Shaping a nanobody against the phosphopantetheinyl transferase Npt

A lone tryptophan, carried on a loop, stood out among the many charged residues of this site on Npt, a bacterial 4'-phosphopantetheinyl transferase. All structures and binding changes described here were computed predictions, and none was measured.

Target sequence: MSPTAASNGGMASAPEESTSGPSGNSALARALAALLPSGAVVVSATEDVAGALRPGEGDSLARAVPSRVAEFTTGRSCAHHALELMGVPTATIGRGGRGEPLWPGGVVGSITHCEGLRAAAVARAGDVASLGIDAEPHLPLPEGVVDLTLTPPERRRLAELHRTVPDVAWGRVVFSLKEAVYKLWYPLRHEWLGFEEVDTVVNPDGTFAVALPRPLGVGDQRVMTVHGRWAVTGGFVLTAAALDCAKQPRL

Starting nanobody, numbered sequentially along its chain: EVQLVESGGGVVQPGGSLRLSCAASGFTISDYSMYWYRQAAGIERELIASIYRSGRTEYVDSVKGRFTISRDNSENTMYLQMNSLRAEDTGLYYCASFHIDYDGSSSRYELYWGQGTLVTVSS

The two are predicted to dock like this:
Amino acid sequence: MSPTAASNGGMASAPEESTSGPSGNSALARALAALLPSGAVVVSATEDVAGALRPGEGDSLARAVPSRVAEFTTGRSCAHHALELMGVPTATIGRGGRGEPLWPGGVVGSITHCEGLRAAAVARAGDVASLGIDAEPHLPLPEGVVDLTLTPPERRRLAELHRTVPDVAWGRVVFSLKEAVYKLWYPLRHEWLGFEEVDTVVNPDGTFAVALPRPLGVGDQRVMTVHGRWAVTGGFVLTAAALDCAKQPRL
Amino acid sequence: EVQLVESGGGVVQPGGSLRLSCAASGFTISDYSMYWYRQAAGIERELIASIYRSGRTEYVDSVKGRFTISRDNSENTMYLQMNSLRAEDTGLYYCASFHIDYDGSSSRYELYWGQGTLVTVSS
């Protein structure tokens, strides 16, 4: 039994796509929020919006094709809506040296795009040290890409998953969670993390763990494993990972 | 406008050596992971050697110790040195480049291929 897809995943008990523009109440926004710590706010859109970016947000788009402009604009609209829902004053979301979103002070977040879906997740930096989300079409990876996404140990583990749960595109799930982990990693390390540098375990119950090649610092702790969750719903693979801020017991 | 052009294939006796070249244009090879694949008749393409952005290399068991992948960044060219060749090494050899461009929100990827160079190991 698939842990995330088997309950009501393949059967619609309510409309999964109740709105097309940025919304925190869509079926996909709720599904992605369920993969994150409580207090995270998710907004998604299934169609691109016509609208203006905030001042300075569009500077990198001068040479972008119209589809890139549309997905970027919609992703930023989702992010701004999520900040509003969280009660954060509206501000320009900058771009770092690798294009990463530069969130307002006190906020961490992640933005994702794929065909048919844009989404943003935000959380208070006091509760969550970093997070990453990813959305992909629920389709097998192209053959050459599978080899480049999975290490040999991962391929062996996924072959067993495929035998027991054949309806999940496991290669796609691993591709997606590695993207989510990279988005969590980069704001803390400011360095590349290759697909070959990690070791991934994915479970049918909708969880995963990724062993890192180098630690992440969270307060006094050194984290060598990132945990996350995945789901297949609405024709998408959704993945999310978060590092909660550790609470230390008092003496 | 990304192009990969293999050369250096040919006919060689068992135990012999060949050096394949993959000349790249339209990108800087040190910015991406590069790969060699092999395809024998009637069989799917097989990844045989990798060189990552870091310079770290990786090989499948059947070629470890016999094949060496390398690159010359000044020539924008990747190589495969093949020693101790065996009949089962016969096939088309392709270079490939996997481009993942992260824009802060999502990755875009493209897998580029050369047209292949034929290696025949026969007595």

That tryptophan, the target's Trp192, lay against Arg53 in the binder's second recognition loop, CDR2. Most other contacts came from the long CDR3, which reached both the target's hydrophobic Val145, Leu148, Phe175 and Phe195 and its charged Arg68 and Glu71. At each step, a script made replacements in the best binder so far, called the parent.

Step 1. With I100W, G104R and S105N in CDR3, the binder was expected to bind less tightly. Trp100 kept isoleucine's contact with the target's Phe195 and added Glu179, Tyr182 and Trp192. However, Asn105 lost serine's packing on target Ile111 and its backbone hydrogen bond to Lys183, while Arg104, like the glycine before it, only grazed the target. Larger side chains may have fitted this stretch of loop poorly, and the parent was kept.

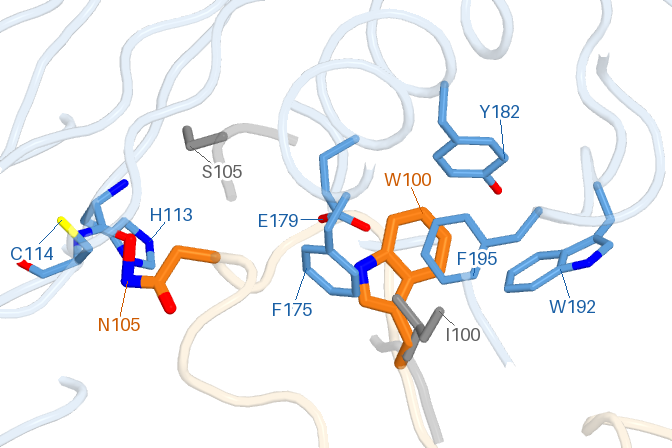
S105N and I100W near target His113, Glu179, Trp192 and Phe195, with the old binder laid onto the new pose, old side chains in gray, new ones in orange and target residues in blue. Each close-up shows one of several predicted models, with close polar atoms joined by dashes; the text follows the consensus of the predictions, so the two can differ.

Step 2. Should L111M be made in CDR3, the prediction ran, recognition of the target would continue essentially unaltered. Leucine had rested on the target's Gly144 and Leu148, and methionine retained Leu148. One hydrophobic side chain apparently stood in for another, and the replacement was not adopted.

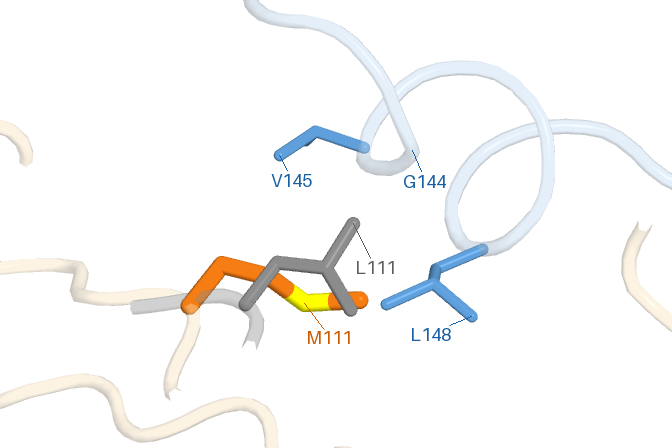
L111M beside target Gly144, Val145 and Leu148.

Step 3. If Y52E and R53Y were introduced into CDR2, binding was predicted to weaken greatly. In the parent, Tyr52 lay against target Glu196 and Arg53 against target Trp192. The variant could not be placed reliably and was dropped. A glutamate facing Glu196 plausibly caused repulsion, although the two replacements were not separated.

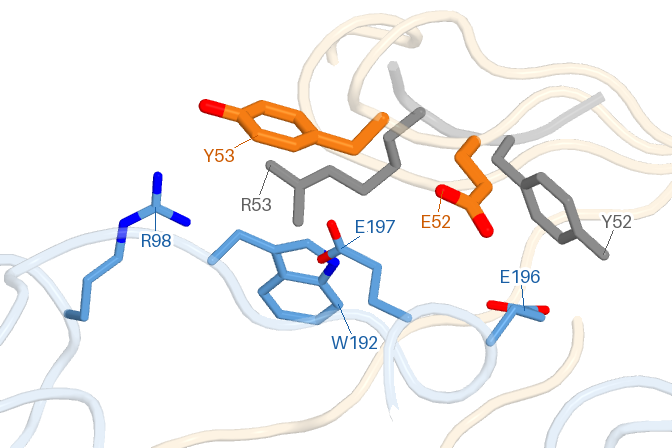
R53Y and Y52E with target Arg98, Trp192, Glu196 and Glu197.

Step 4. Once F98Y and S106W were made in CDR3, the modelled interaction was undermined. Tyr98 still met the target's Leu148 and Phe195 but exchanged Val145 for Phe175. Ser106 had brushed target His113 and Lys183, whereas tryptophan found no lasting partner. The binder shifted, and its Asp103 lost a salt bridge to target Arg68. Added bulk may have displaced the loop, and neither replacement was kept.

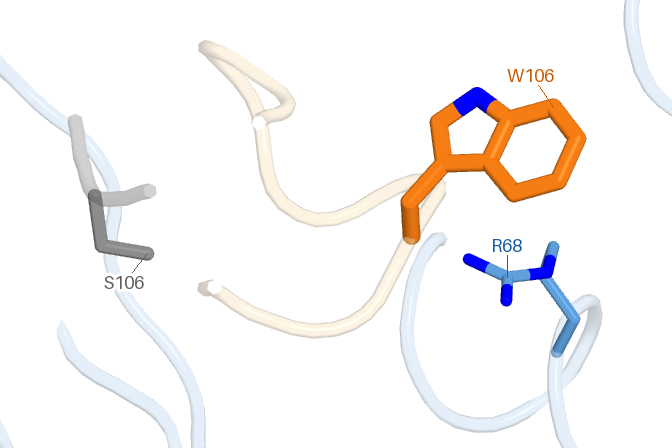
S106W and target Arg68, with the old binder laid onto the new pose.

Step 5. F98D and I100E in CDR3 probably left the binder holding the target far less tightly, according to the prediction. Phe98 had covered target Val145, Leu148 and Phe195, and Ile100 had shared Phe195. No dependable arrangement emerged, so the parent stayed. Burying charges against hydrophobic side chains costs them their water without supplying a partner, a likely difficulty here.

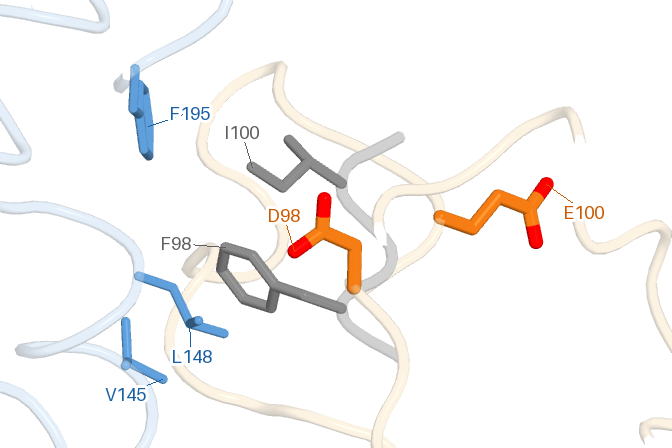
F98D and I100E laid onto the parent's pose, with target Val145, Leu148 and Phe195.

Step 6. The computed effect of F98N alone was severely detrimental. Where Phe98 had packed on the target's hydrophobic patch, the asparagine variant gave no trustworthy pose and was discarded. Because asparagine is uncharged, this suggested that the position needed a large nonpolar surface, beyond simply avoiding charge.

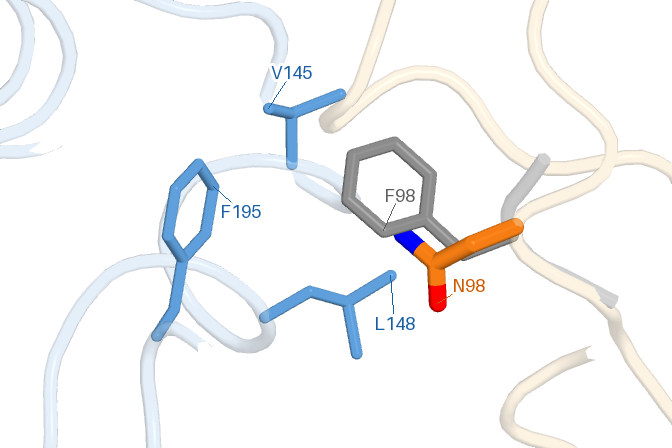
F98N laid onto the parent's pose, with target Val145, Leu148 and Phe195.

Step 7. With H99D, S107T and E110S in CDR3, the binder was expected to bind more weakly. Of the original three, only Ser107 had even a faint contact, with target Glu179, and none of the new residues held one. The binder moved, its Arg53 gaining a salt bridge to target Glu191 while its Phe98 left Val145. A change in loop shape may have been responsible, and the parent was retained.

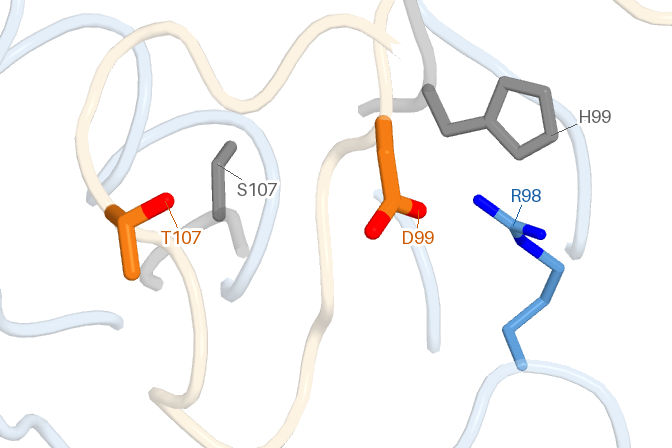
S107T and H99D with target Arg98, the old binder laid onto the new pose.

Step 8. Should S106Y, R108W and L111K be made in CDR3, recognition was forecast to deteriorate sharply. The set enlarged position 106, removed Arg108's salt bridge to target Glu71, and put a charge where leucine had met target Gly144 and Leu148. Any of these could have mattered, but the new contacts were too uncertain to read, and the set was abandoned.

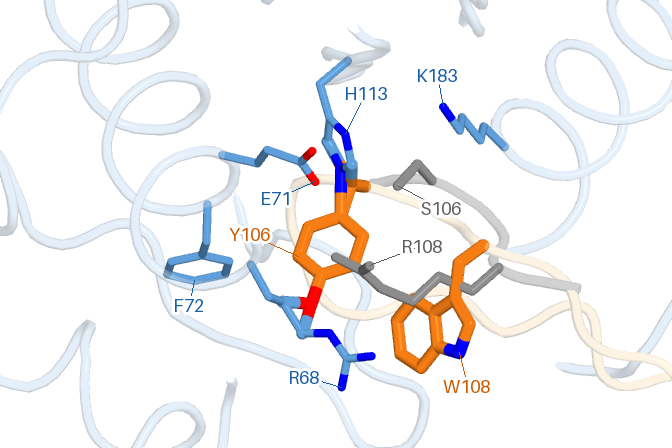
S106Y and R108W among target Arg68, Glu71, Phe72, His113 and Lys183.

Step 9. If Y35I, Y52N and R108Q were introduced, one in each CDR, predicted binding fell steeply. The binder gave up the rings that had rested on target Leu148 and Glu196, along with the charge that had paired with Glu71. Perhaps too many supports went at once, since no convincing complex remained. The parent stood.

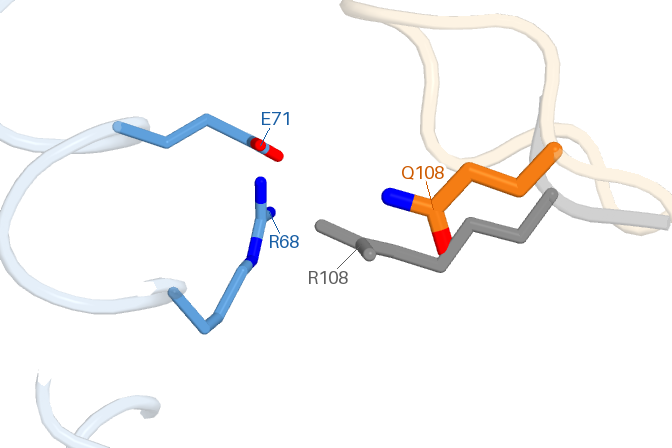
R108Q with target Arg68 and Glu71.

Step 10. Once Y35F, R53F and S106R were made, again one per CDR, the computed interaction was weakened. The phenylalanines preserved packing on target Leu148 and Trp192, respectively, while Arg106 only skimmed Thr112, His113, Glu179 and Lys183, much as serine had skimmed two of them. The contacts did not explain the decline, and the variant was set aside.

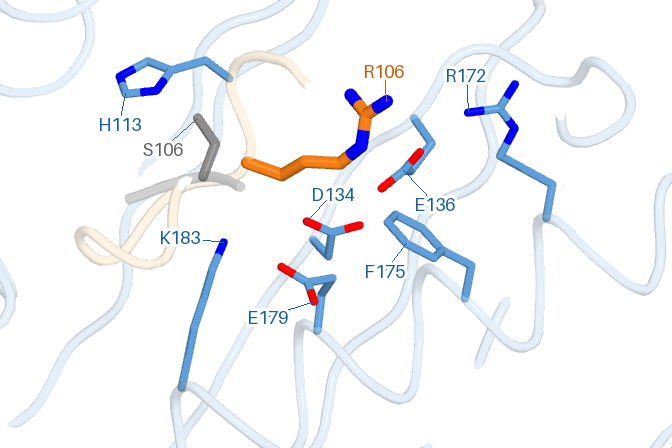
S106R near target His113, Asp134, Glu136, Glu179 and Lys183.

Step 11. R53K in CDR2, with S106G and L111M in CDR3, probably left the binder gripping more tightly, as modelled. Lys53 stayed on target Trp192, Gly106 touched the target only lightly, and Met111 added Val145 to leucine's contacts. Elsewhere, binder Arg45 and Tyr102 gained hydrogen bonds to Glu143 and Glu179, respectively, and binder Ser105 settled on Phe72. Glycine's flexibility may have helped seat the loop, though it was not tested alone. All three replacements were carried forward.

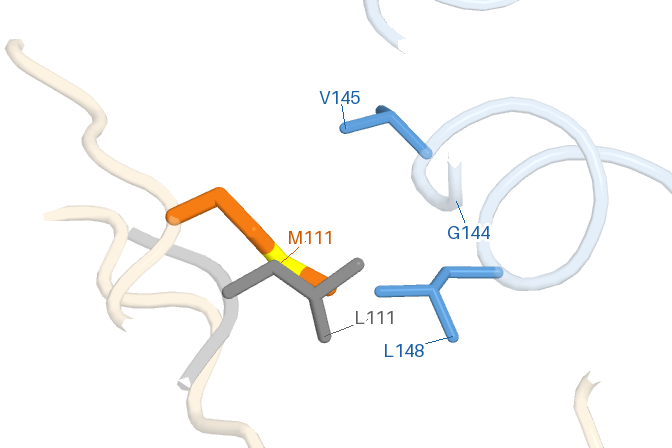
L111M with target Gly144, Val145 and Leu148.

Step 12. The predicted effect of K53R in CDR2 and R108Y in CDR3 was favorable. The restored Arg53 kept lysine's contact with target Trp192. Arg108 had paired with target Glu71 but also sat near the positive Arg68; tyrosine instead packed against Arg68 and added a hydrogen bond to the existing His113 contact. Binder Arg45 also gained a salt bridge to Glu143. Relief of repulsion may have contributed, and this variant became the parent.

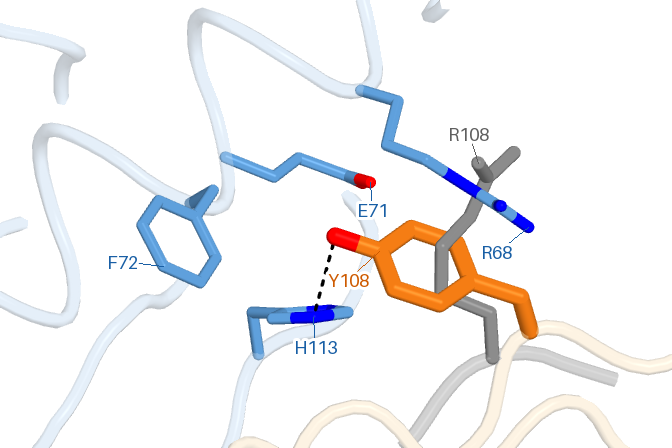
R108Y among target Arg68, Glu71, Phe72 and His113.

Step 13. With F98W, D103L and Y109W in CDR3, the binder was expected to bind much less tightly. In the parent, Phe98 fitted against target Val145, Leu148 and Phe175, Asp103 made only glancing contacts, and Tyr109 hydrogen-bonded to target Glu136 and Arg172. The variant's placement was unresolved, and it was not kept. Crowding by larger rings and loss of the tyrosine hydroxyl were both possible causes.

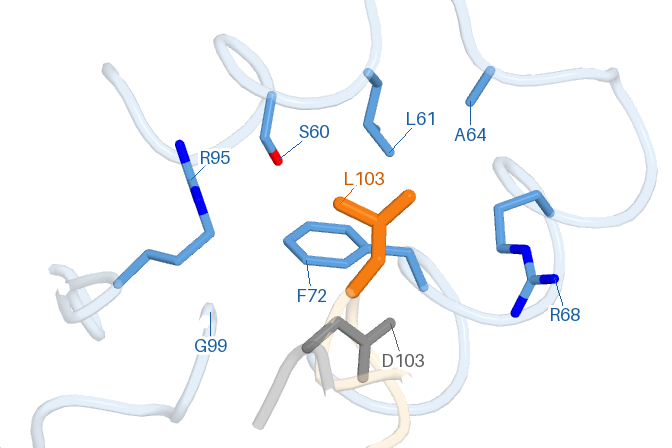
D103L near target Arg68, Phe72, Arg95 and Gly99.

Step 14. Should G106S and M111L be made, restoring two original CDR3 residues, recognition was predicted to deteriorate greatly. Ser106, like glycine, made only marginal contacts, and Leu111 lost target Val145. Binder Arg45 lost its salt bridge to Glu143, and binder Tyr109 its hydrogen bond to Arg172. Since L111M alone had been neutral in step 2, glycine seemed the likelier contributor, although that comparison involved a different parent. Gly106 and Met111 both stayed.

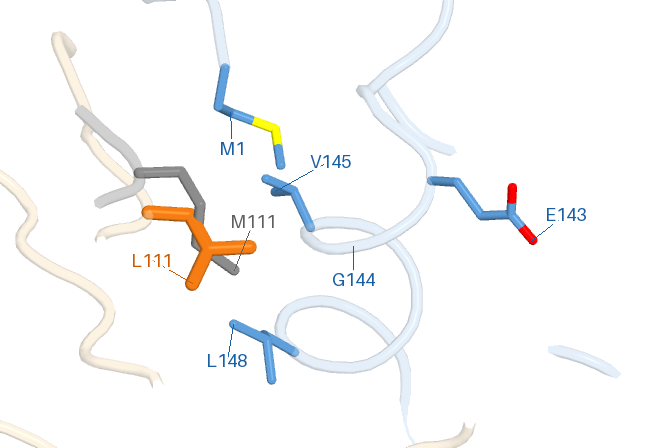
M111L beside target Glu143, Gly144, Val145 and Leu148.

Step 15. If F98Y and S107T were introduced into CDR3, modelled binding weakened drastically. They added a hydroxyl to the ring on the target's hydrophobic patch and a methyl group to the serine that now hydrogen-bonded to target Glu179. No credible pose resulted, and the parent remained. Each replacement had appeared in an earlier unfavorable set, suggesting little spare room, but neither was isolated.

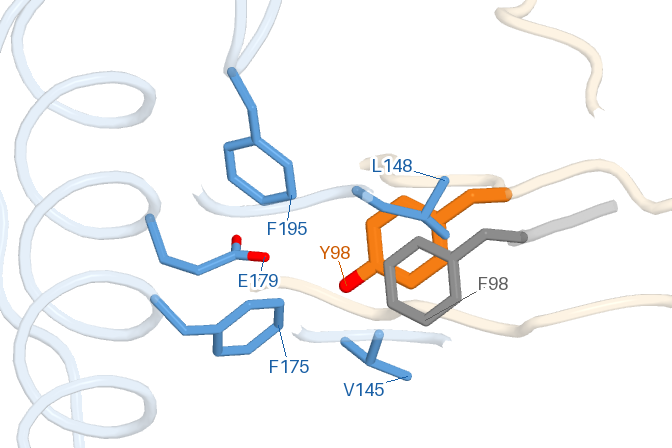
F98Y among target Val145, Leu148, Phe175, Glu179 and Phe195.

Step 16. Once S33D was made in CDR1, the predicted interaction was strengthened. Serine had held no stable contact, and aspartate sat near the target's Glu196, ordinarily an unfavorable pairing. However, binder Arg56 now packed on Glu196. Aspartate may have helped position that arginine, though its own target contact did not explain the gain. The replacement was kept.

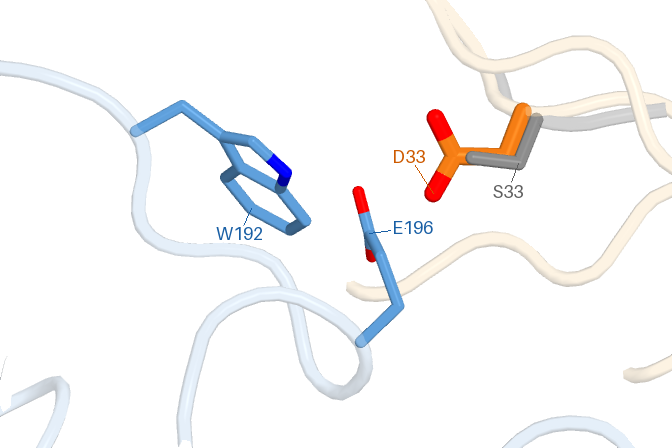
S33D with target Trp192 and Glu196.

The best design came from step 16. It carried S33D, S106G, R108Y and L111M, and was predicted to bind far better than the starting nanobody, with a confidently modelled interface.

Final sequence: EVQLVESGGGVVQPGGSLRLSCAASGFTISDYDMYWYRQAAGIERELIASIYRSGRTEYVDSVKGRFTISRDNSENTMYLQMNSLRAEDTGLYYCASFHIDYDGSGSYYEMYWGQGTLVTVSS

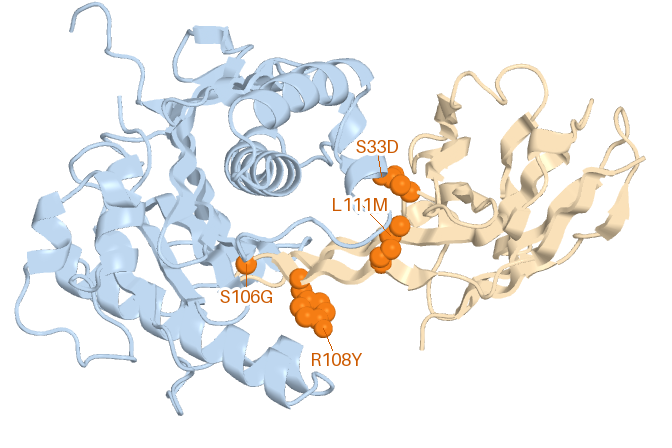
The whole final complex, with the target pale blue, the binder pale orange and side chains that differ from the start as orange spheres.

The predictions favored a binder that covered the target's hydrophobic patch, with phenylalanine at 98 against Val145, Leu148 and Phe175, supported by the binder's Tyr35, Ile100 and Met111. Polar CDR3 contacts completed the fit: Tyr102 and Ser107 hydrogen-bonded to target Glu179, Tyr109 to target Glu136 and Arg172, and Asp103 paired with target Arg68. The preferred combinations had glycine at 106 and an uncharged tyrosine at 108 against target His113. Outside CDR3, they had aspartate at 33, Tyr52 and Arg56 on target Glu196, Arg53 on target Trp192, and framework Arg45 paired with target Glu143.

The clearest thing to avoid was a small polar residue at binder position 98. Less certainly, because the replacements came in groups, the predictions also disfavored larger rings at 98, extra bulk from 104 to 107, charges at 100 or 111, and loss of the tyrosines at 52 and 109.